# Nanobody mutants against a Microbacterium carboxylesterase

Target, a carboxylesterase family protein from Microbacterium: MEARRQQAAGSSPLGGAPGFQFAVDAGSLPRSPHEVLAGADVPLLIGSNTDEYRLWFPPAALARISEMKLLLGRLALRIPRRAVAAYRSAFPGATTGEIFGQLATDIMLRGPLTTLARARTAPTYVYEFAWRSPVRDLRAAHALELGFVFDRLGDPEAKRLAGAEAPQGLADEMHSAWVSFIKTGDPGWPVFGAERTTRLFDTDSATVPQRRTDALDLLP

Starting nanobody, numbered sequentially along the chain: QVQLQESGGGLVQPGGSLRLSCTASESISSLLWIGWYRQISGKERELVARIIIMFGFLDYSDSVKGRFTITRDNTKNTVYLQMNSLKRGDTAVYYCNAHVIRGGREQDIWGQGTQVTVSS

Computed backbone of the complex, before any changes:
């Protein structure tokens, strides 16, 4: 590999974190948008999926998470008991493994992106991808949004995650929002701001205050 | 970028033992997880064992639970897979895998793999 080598995984929007990240420079788009640093003065489009953990922990792995493991993990991470109660209230009927999964999602992805979005002074647009794939009970798992963002639901990989019946209308909406952001710096909803405004992508998308902040804000 | 170096594969008889090592180019305390997957010929890669670093959680596939043990040595940035009571069905290429979030980037890193062959 000579000096002109591309950094494939590191340079792609698919490699962004938390979850999925894309940035537009005020005067130019950086070569690697997900390399935009905190405190940069360029617009940022960032978000997470409701059930990120489901790609990382299949149902069998979640089933192995006992109340004792959840308790020990909570204590190790200094998560207060009332935070777990707030997560159970936010996800009625969730199993212990699913509560662990939602905690992992927020600790690893949604929490850090929220901290970043709250600290930034440049325009910052936050989304939550909530459409639930029926494939192998993936729900709104990590990476599921990519087929929608790139309008590639027909690709074999996208079908493997989203199924053959993934809603094209949602893909049209999301793709248009990303194109608008790239072209103008505005994806079509308000900045995150003090109201923590979030675009919730689902079959019936909505712009709402960030969801589950009473639970999220209890995390250390 | 994190790099992974595996070692310890080889040929062993049924009922025997092997220990795999995976050394990361930087601190494993900064990883989301690190562990092993394997690819049995003609099949897709499957989880063997991993450490979910942040929570201290160990994740074993059912097929190896009770026979394999994953451990770590933070001072050497190394994880070990102790494989006991090996069966012919454990024959595979074993890949070290790490997952990391760094500077706003999520990366899925794989080693080159090491062959484990269980045969009499």
């Amino acid at each position: 590999m000579e000096a002109r080598r591309q950094q494939a995984a590191g340079s792609s929007p698919l490699g962004g974190a938390p979850g999925f990240q894309f940035a537009v420079d005020a005067g130019s788009l950086p070569r690697s948008p997900h390399e935009v640093l905190a405190g940069a003065d360029v617009p940022l489009l960032i978000g997470s999926n409701t059930d990120e953990y489901r790609l990382w922990f299949p149902p069998a792995a979640l089933a192995r998470i006992s109340e004792m493991k959840l308790l020990l993990g909570r204590l190790a991470l200094r998560i207060p008991r009332r935070a777990v109660a707030a997560y159970r209230s936010a996800f009625p009927g969730a199993t212990t493994g699913e509560i662990f999964g939602q905690l992992a999602t927020d600790i690893m992805l949604r929490g850090p992106l929220t901290t970043l979005a709250r600290a930034r002074t440049a325009p910052t647009y936050v989304y939550e991808f909530a459409w639930r794939s029926p494939v192998r009970d993936l729900r709104a798992a990590h990476a599921l949004e990519l087929g929608f963002v790139f309008d590639r639901l027909g690709d074999p990989e996208a079908k493997r995650l989203a199924g053959a019946e993934a809603p094209q209308g949602l893909a049209d909406e999301m793709h248009s929002a990303w194109v608008s952001f790239i072209k103008t710096g505005d994806p079509g909803w308000p900045v995150f701001g003090a109201e923590r405004t979030t675009r919730l992508f689902d079959t019936d998308s909505a712009t709402v205050p960030q969801r589950r902040t009473d639970a999220l804000d209890l995390l250390p | 970028q994190v790099q992974l170096q595996e070692s310890g594969g080889g040929l062993v008889q049924p009922g025997g033992s092997l220990r795999l090592s995976c050394t990361a180019s930087e601190s494993i305390s900064s990883l989301l997880w690190i562990g092993w997957y394997r690819q049995i010929s003609g099949k897709e890669r499957e989880l063997v064992a991993r450490i979910i670093i942040m929570f201290g959680f160990l994740d074993y596939s059912d097929s190896v639970k009770g026979r394999f043990t994953i451990t770590r040595d933070n001072t050497k940035n190394t994880v070990y897979l102790q494989m006991n009571s090996l069966k012919r069905g454990d024959t595979a290429v074993y890949y070290c895998n790490a997952h990391v979030i760094r500077g706003g980037r999520e990366q899925d890193i794989w080693g080159q793999g090491t062959q484990v062959t269980v045969s009499s």

All structures and binding effects here are model predictions, and experiments might show something different.

## 1. F55→W, G104→S

With F55→W in CDR2 and G104→S in CDR3, the mutant comes out behind the starting nanobody in the prediction. One change enlarges an aromatic ring and the other adds a small polar side chain. Neither design has a reliable pose, so contacts cannot explain the loss. The starting sequence remains the template.

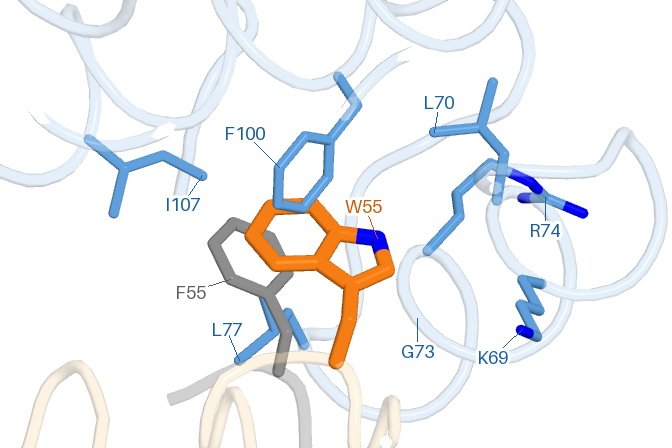
F55→W near target L70, L77 and F100, with the old side chain in gray, the new one in orange and target residues in blue. In every panel, a dashed line is a polar contact in that particular model; the text goes by what most predictions agree on, which may be fewer bonds.

## 2. I101→F

I101→F in CDR3 gives a predicted loss. A flat ring replaces a branched aliphatic side chain, but the nanobody's placement stays too uncertain to show why this matters. The change is dropped.

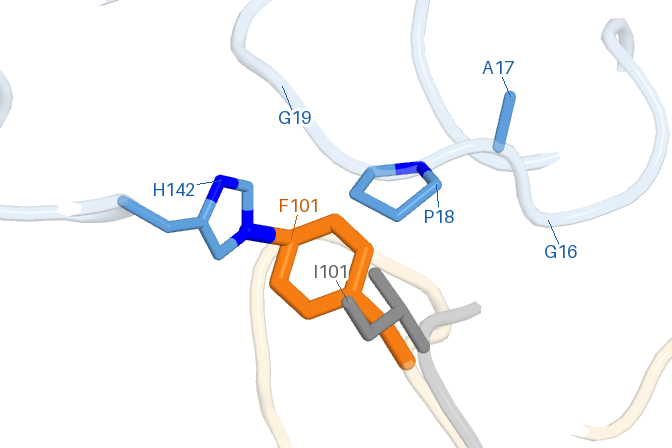
I101→F near target A17, P18 and H142, with the old binder laid onto the new pose.

## 3. W33→E, R50→I, R105→V

When W33→E in CDR1, R50→I in CDR2 and R105→V in CDR3 are combined, computed binding goes down. The nanobody loses a large ring and becomes more negative overall. There are again no dependable contacts to interpret, and the template stands.

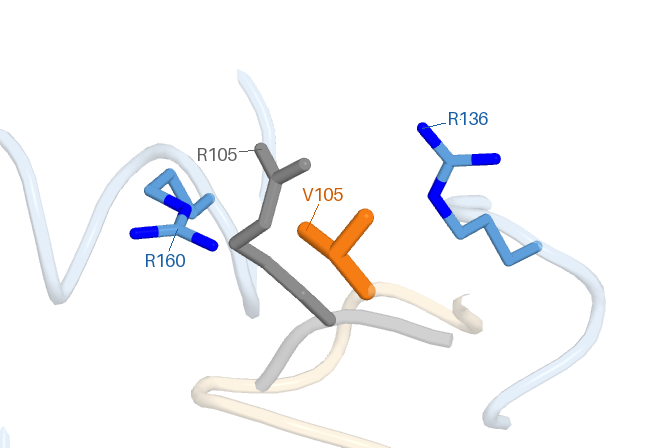
R105→V near target R136 and R160, with the old binder laid onto the new pose.

## 4. L32→N, E106→D

L32→N in CDR1 and E106→D in CDR3 bring a predicted gain. A well-defined pose emerges, with binder N32 against target M108 and binder D106 against target H142. Aspartate holds the same charge as glutamate on a shorter arm, which may suit the histidine, although neither change is tested alone. Both enter the template.

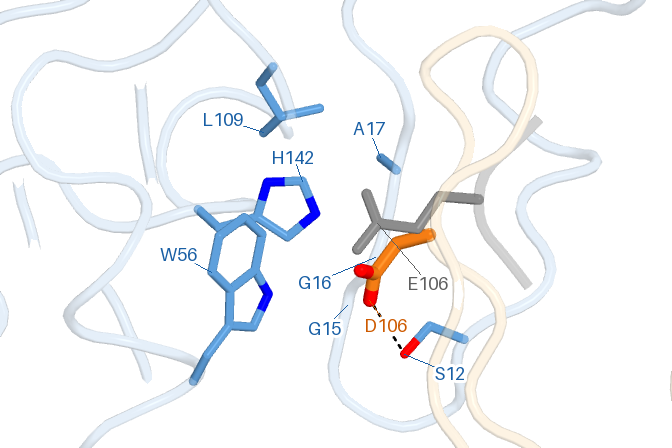
E106→D among target G16, W56, L109 and H142.

## 5. F55→I, D106→S

The mutant carrying F55→I in CDR2 and D106→S in CDR3 is expected to be a much weaker binder. In the template, binder F55 lies in a hydrophobic helical patch formed by target G73, L77, F100, A104 and I107, while binder D106 meets target H142. The mutant has no settled pose. Isoleucine may fill the patch poorly, or the acidic group may be missed. Neither change is kept.

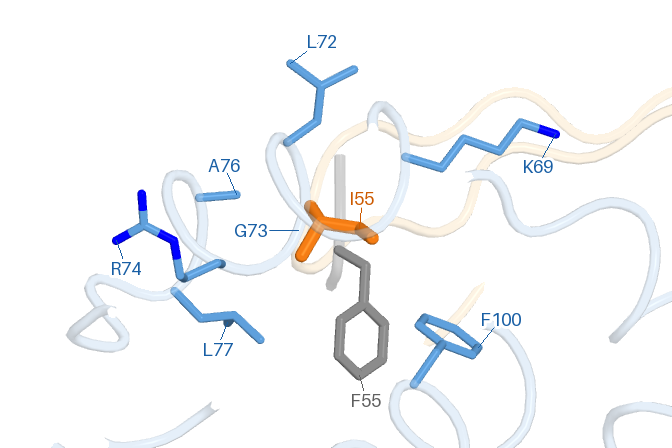
F55→I near target G73, L77 and F100, with the mutant laid onto the template's pose.

## 6. F57→S, G104→R, D106→E

F57→S in CDR2, with G104→R and D106→E in CDR3, produces a large predicted loss. Serine removes the binder ring that rests on target I65, K69 and F100. Arginine adds bulk and charge where glycine only grazes target G19 and Q21, and glutamate lengthens the side chain facing target H142. The pose becomes uncertain, leaving the cause unresolved, and the template is retained.

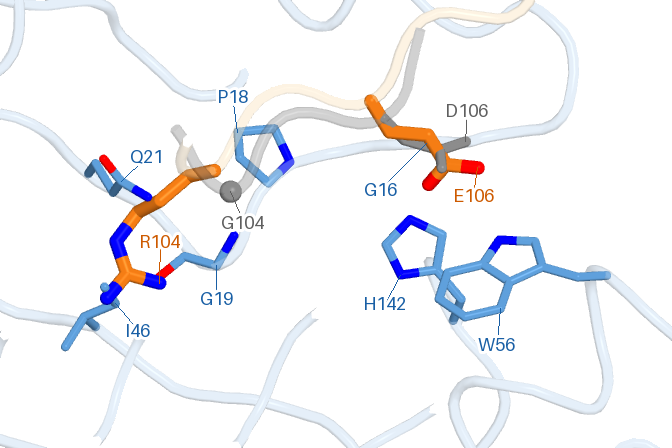
G104→R and D106→E near target Q21, I46 and H142, with the mutant laid onto the template's pose.

## 7. D59→G, G104→L, D106→L

After D59→G in CDR2 and G104→L and D106→L in CDR3, the modelled interaction gets much weaker. Glycine cannot form the salt bridge that binder D59 makes with target R64, and leucine offers target H142 no polar partner. Either could contribute, but the mutant cannot be placed reliably, so the part played by binder L104 is unknown. All three changes are discarded.

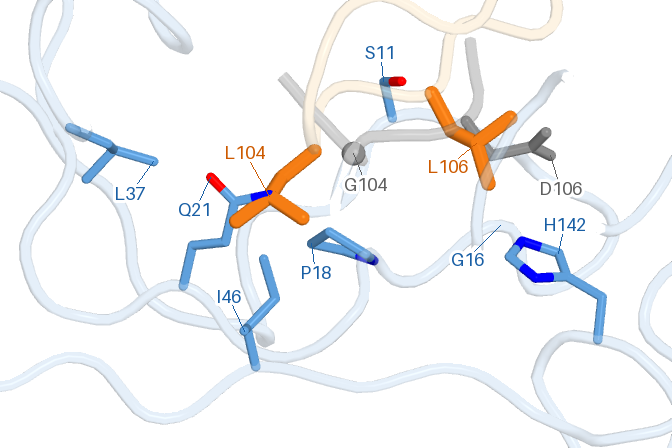
D106→L and G104→L near target P18, I46 and H142, with the mutant laid onto the template's pose.

## 8. G56→F, I101→F, G104→L

With G56→F in CDR2 and I101→F and G104→L in CDR3, computed binding goes up sharply. The pose shifts, and binder F56 reaches target A76 and L77, where glycine has no lasting contact. Binder F101 keeps isoleucine's partners, target W56, M108 and L109, and adds P18. Binder L104 settles against target I46, P112 and L113.

Broader coverage of nonpolar surface is a plausible reason, though no single change can take the credit. I101→F loses in mutant 2 and G104→L is part of the loss in mutant 7, so their value may depend on the surrounding sequence. This mutant becomes the template.

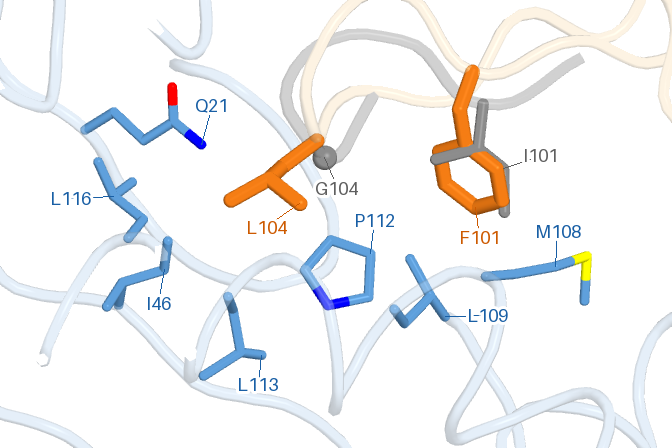
G104→L and I101→F beside target I46, M108, L109, P112 and L113.

## 9. V100→T

V100→T in CDR3 comes out ahead in the prediction. A hydroxyl replaces a methyl group, and neither residue touches the target consistently, so the effect is probably indirect. Binder M54 picks up target A104, binder F55 trades that alanine for target L70 and L103, and binder F101 leaves target W56. T100 joins the template.

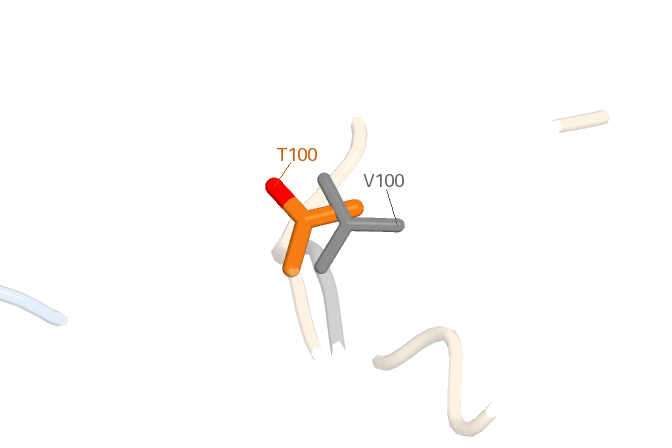
V100→T, with no target residue close enough to be drawn.

## 10. L58→Y

L58→Y in CDR2 leads to a large predicted loss. The backbone hydrogen bond to target K69 survives. Elsewhere, binder F55 loses target L70, and target W56 exchanges binder H99 for F101. These small rearrangements do not readily explain so large a drop. The template keeps L58.

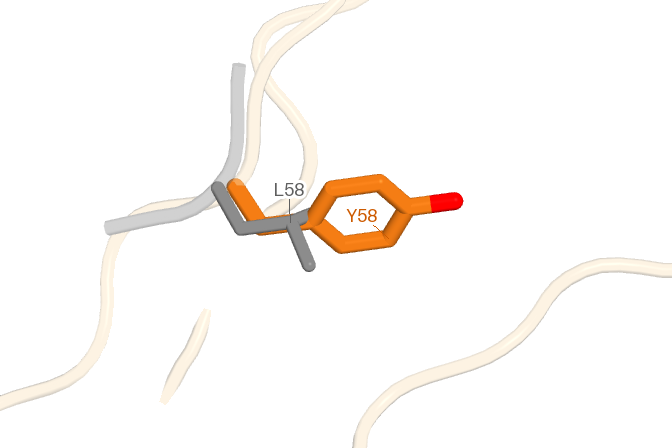
L58→Y, with no target residue near enough to appear.

## 11. M54→W, F56→L, L104→Y

Combining M54→W and F56→L in CDR2 with L104→Y in CDR3 makes the modelled interaction weaker. Binder W54 adds target F100 to methionine's contacts, but the smaller binder L56 holds only target A76, losing L77. Binder Y104 lies on target P33, away from the site at H34, P112 and L113 that leucine occupies in the current template.

In the shifted pose, binder F55 also loses target L103, and the hydrogen bond to target K69 breaks. These losses seem to outweigh the extra tryptophan contact, and the mutant is set aside.

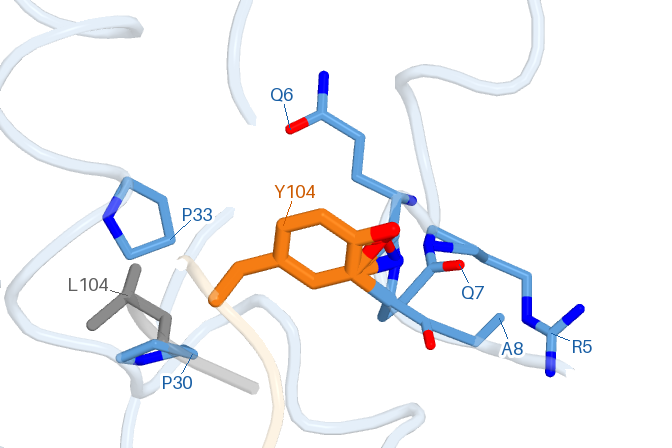
L104→Y near target Q7, P30 and P33, with the old binder laid onto the new pose.

## 12. N32→T, F101→L, Q107→E

N32→T in CDR1, together with F101→L and Q107→E in CDR3, falls far behind in the prediction. The nanobody adopts a different pose. Binder residue 32 moves from target M108 to W56, and binder residue 101 leaves target P18, M108 and L109 for L55 and A143. Binder residue 107 has no stable partner in either form. Leaving the patch around target M108 may be costly. Nothing is carried forward.

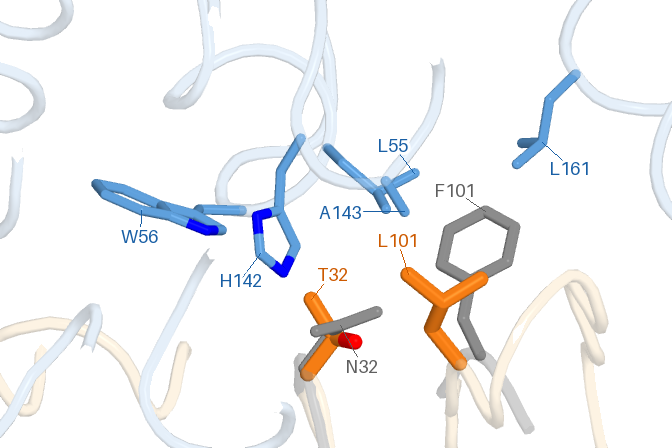
F101→L and N32→T near target L55, W56 and A143, with the old binder laid onto the new pose.

## 13. I52→V, F101→N, D108→S

For I52→V in CDR2 with F101→N and D108→S in CDR3, computed binding goes down steeply. Valine only brushes target F57, which the longer isoleucine presses against. Binder N101 makes a hydrogen bond to the backbone of target M108, perhaps a poor exchange for the ring's nonpolar packing. Binder residue 108 makes no consistent contact either way. As the pose shifts, binder F55 also slips off target L70 and G73. The template is unchanged.

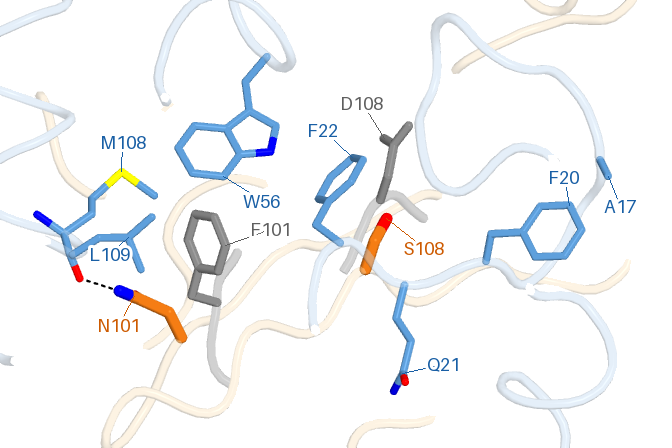
F101→N and D108→S with target Q21, W56, M108 and L109.

## 14. F57→K, D59→W, L104→F

F57→K and D59→W in CDR2, plus L104→F in CDR3, are expected to give a far weaker binder. No reliable pose remains, so any explanation rests on the template. Lysine would put a positive charge beside target K69, tryptophan cannot keep the salt bridge to target R64, and phenylalanine may fit poorly against target H34, P112 and L113. None is adopted.

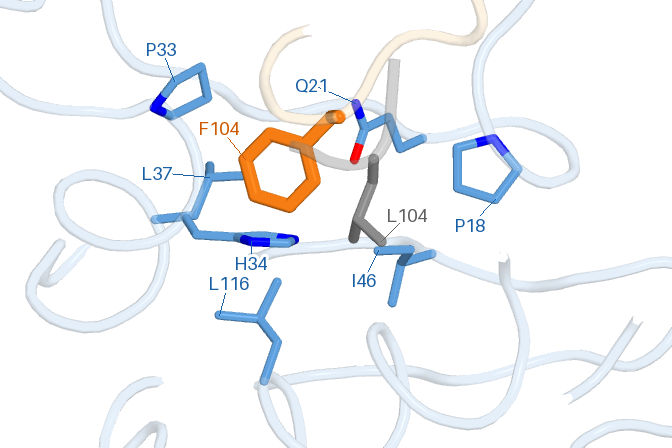
L104→F near target P33, H34 and I46, with the mutant laid onto the template's pose.

## 15. W33→G, G103→Y

The pair W33→G in CDR1 and G103→Y in CDR3 gives a heavy predicted loss. Unlike glycine, binder Y103 engages target H34, P112, L113 and L116, and it forms a backbone hydrogen bond with target M108. However, the tryptophan's packing on target W56, F57 and M108 is gone, and in the shifted pose binder R50 loses target F57. The new contacts apparently do not make up for the missing ones, and the template stays.

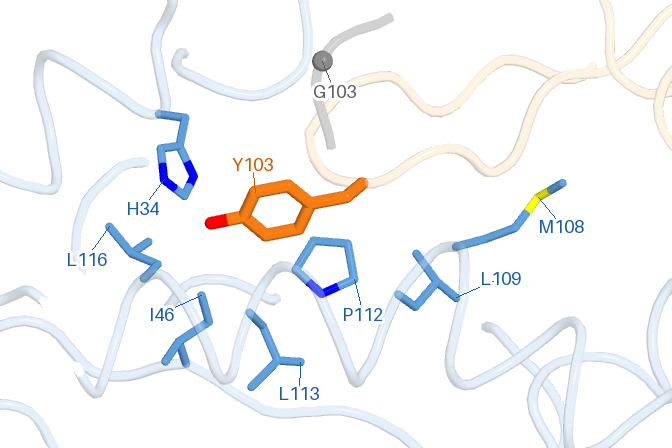
G103→Y near target H34, M108, P112 and L116, with the old binder laid onto the new pose.

## 16. F57→Y, L104→I, D106→N

With F57→Y in CDR2 and L104→I and D106→N in CDR3, the modelled interaction weakens greatly. Each change is conservative, yet the pose shifts. Binder Y57 keeps target I65 and K69 but loses F100, possibly because its hydroxyl suits that nonpolar spot poorly. Binder I104 leaves target P112 and L113 and merely skims S12, H34 and L37. Binder N106 hydrogen-bonds to the backbone of target G10 instead of to H142. The changes are dropped.

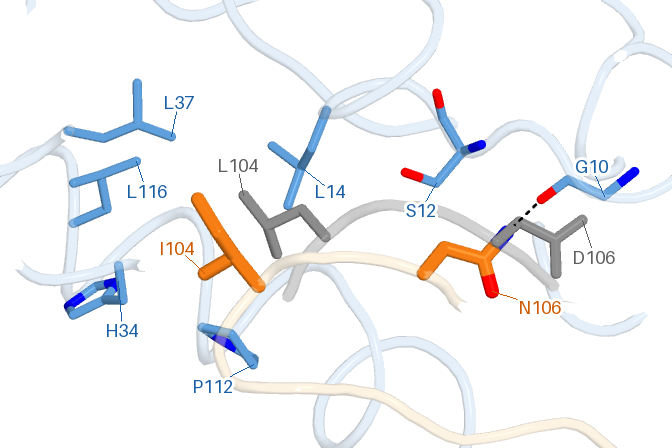
L104→I and D106→N near target G10, S12, H34 and L37.

## 17. N32→L, F55→S

N32→L in CDR1 and F55→S in CDR2 leave the mutant far behind in the prediction. The nanobody sits differently, with binder L32 on target L55 instead of M108, and binder S55 on target F57. Serine is probably too small and polar for the helical patch that phenylalanine fills, though the return to leucine may also contribute. The template is kept.

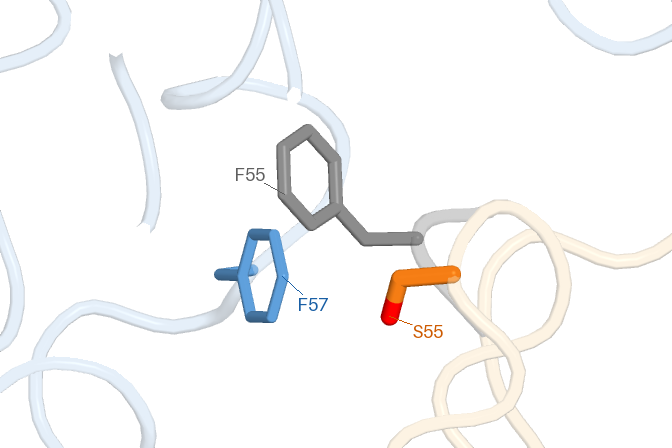
Binder F55→S beside target F57, with the old binder laid onto the new pose.

## 18. N32→I, R105→Q

N32→I in CDR1 with R105→Q in CDR3 sends computed binding sharply down. In the template, binder N32 rests on target M108, while binder R105 only grazes target A17 and Q21. The mutant's placement is uncertain. Replacing N32 also accompanies the losses in mutants 12 and 17, which suggests that asparagine supports the pose, although it is never changed alone. Neither change is retained.

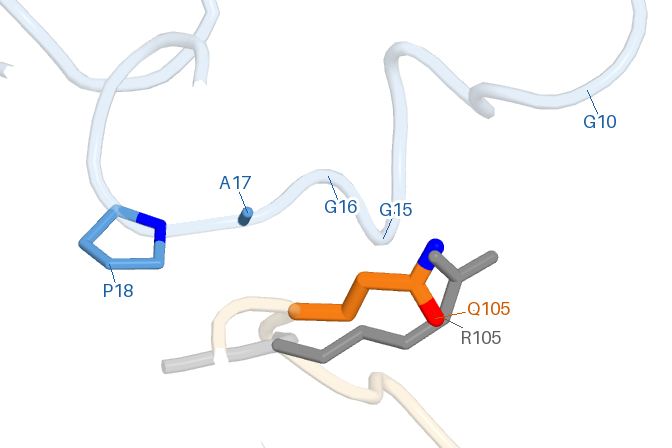
R105→Q near target G16, A17 and P18, with the mutant laid onto the template's pose.

## Final design

Mutant 9 is the best design and comes out far ahead of the start in the prediction, with a confidently modelled interface. It carries L32→N, G56→F, V100→T, I101→F, G104→L and E106→D.

Final sequence: QVQLQESGGGLVQPGGSLRLSCTASESISSLNWIGWYRQISGKERELVARIIIMFFFLDYSDSVKGRFTITRDNTKNTVYLQMNSLKRGDTAVYYCNAHTFRGLRDQDIWGQGTQVTVSS

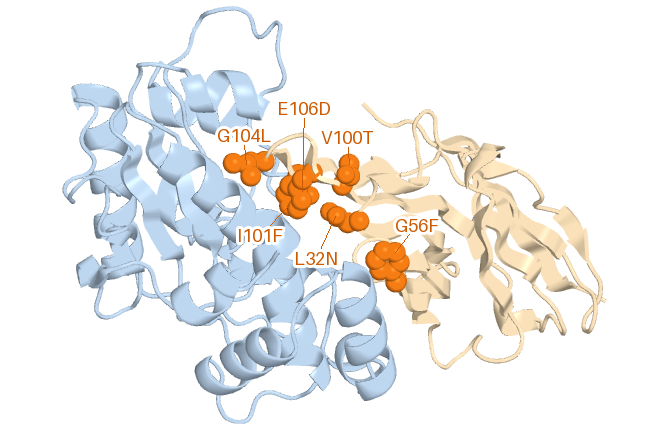
The final complex, with the target in pale blue, the binder in pale orange and the side chains that differ from the start as orange spheres.

## What this target wants from a binder

The predictions favor broad hydrophobic packing on the target's helices. In CDR2, this means phenylalanines at binder positions 55, 56 and 57, covering the surface around target L70, L77 and F100. Binder W33 and I52 meet target F57, while binder N32, W33, M54 and F101 surround target M108. Leucine at binder position 104 fits against target H34, P112 and L113.

The favored design also has polar anchors: binder D59 pairs with target R64, binder D106 hydrogen-bonds to target H142, and binder R50 bonds to the backbone of target W56. Single changes favor threonine over valine at binder position 100 and leucine over tyrosine at 58, for reasons the contacts leave unclear.

The predictions argue against removing the interface rings, replacing N32 or the acidic anchors, and assuming that a similar or larger side chain will fit equally well. Most of these preferences come from combined changes, so they are firmer as a pattern than for any one position.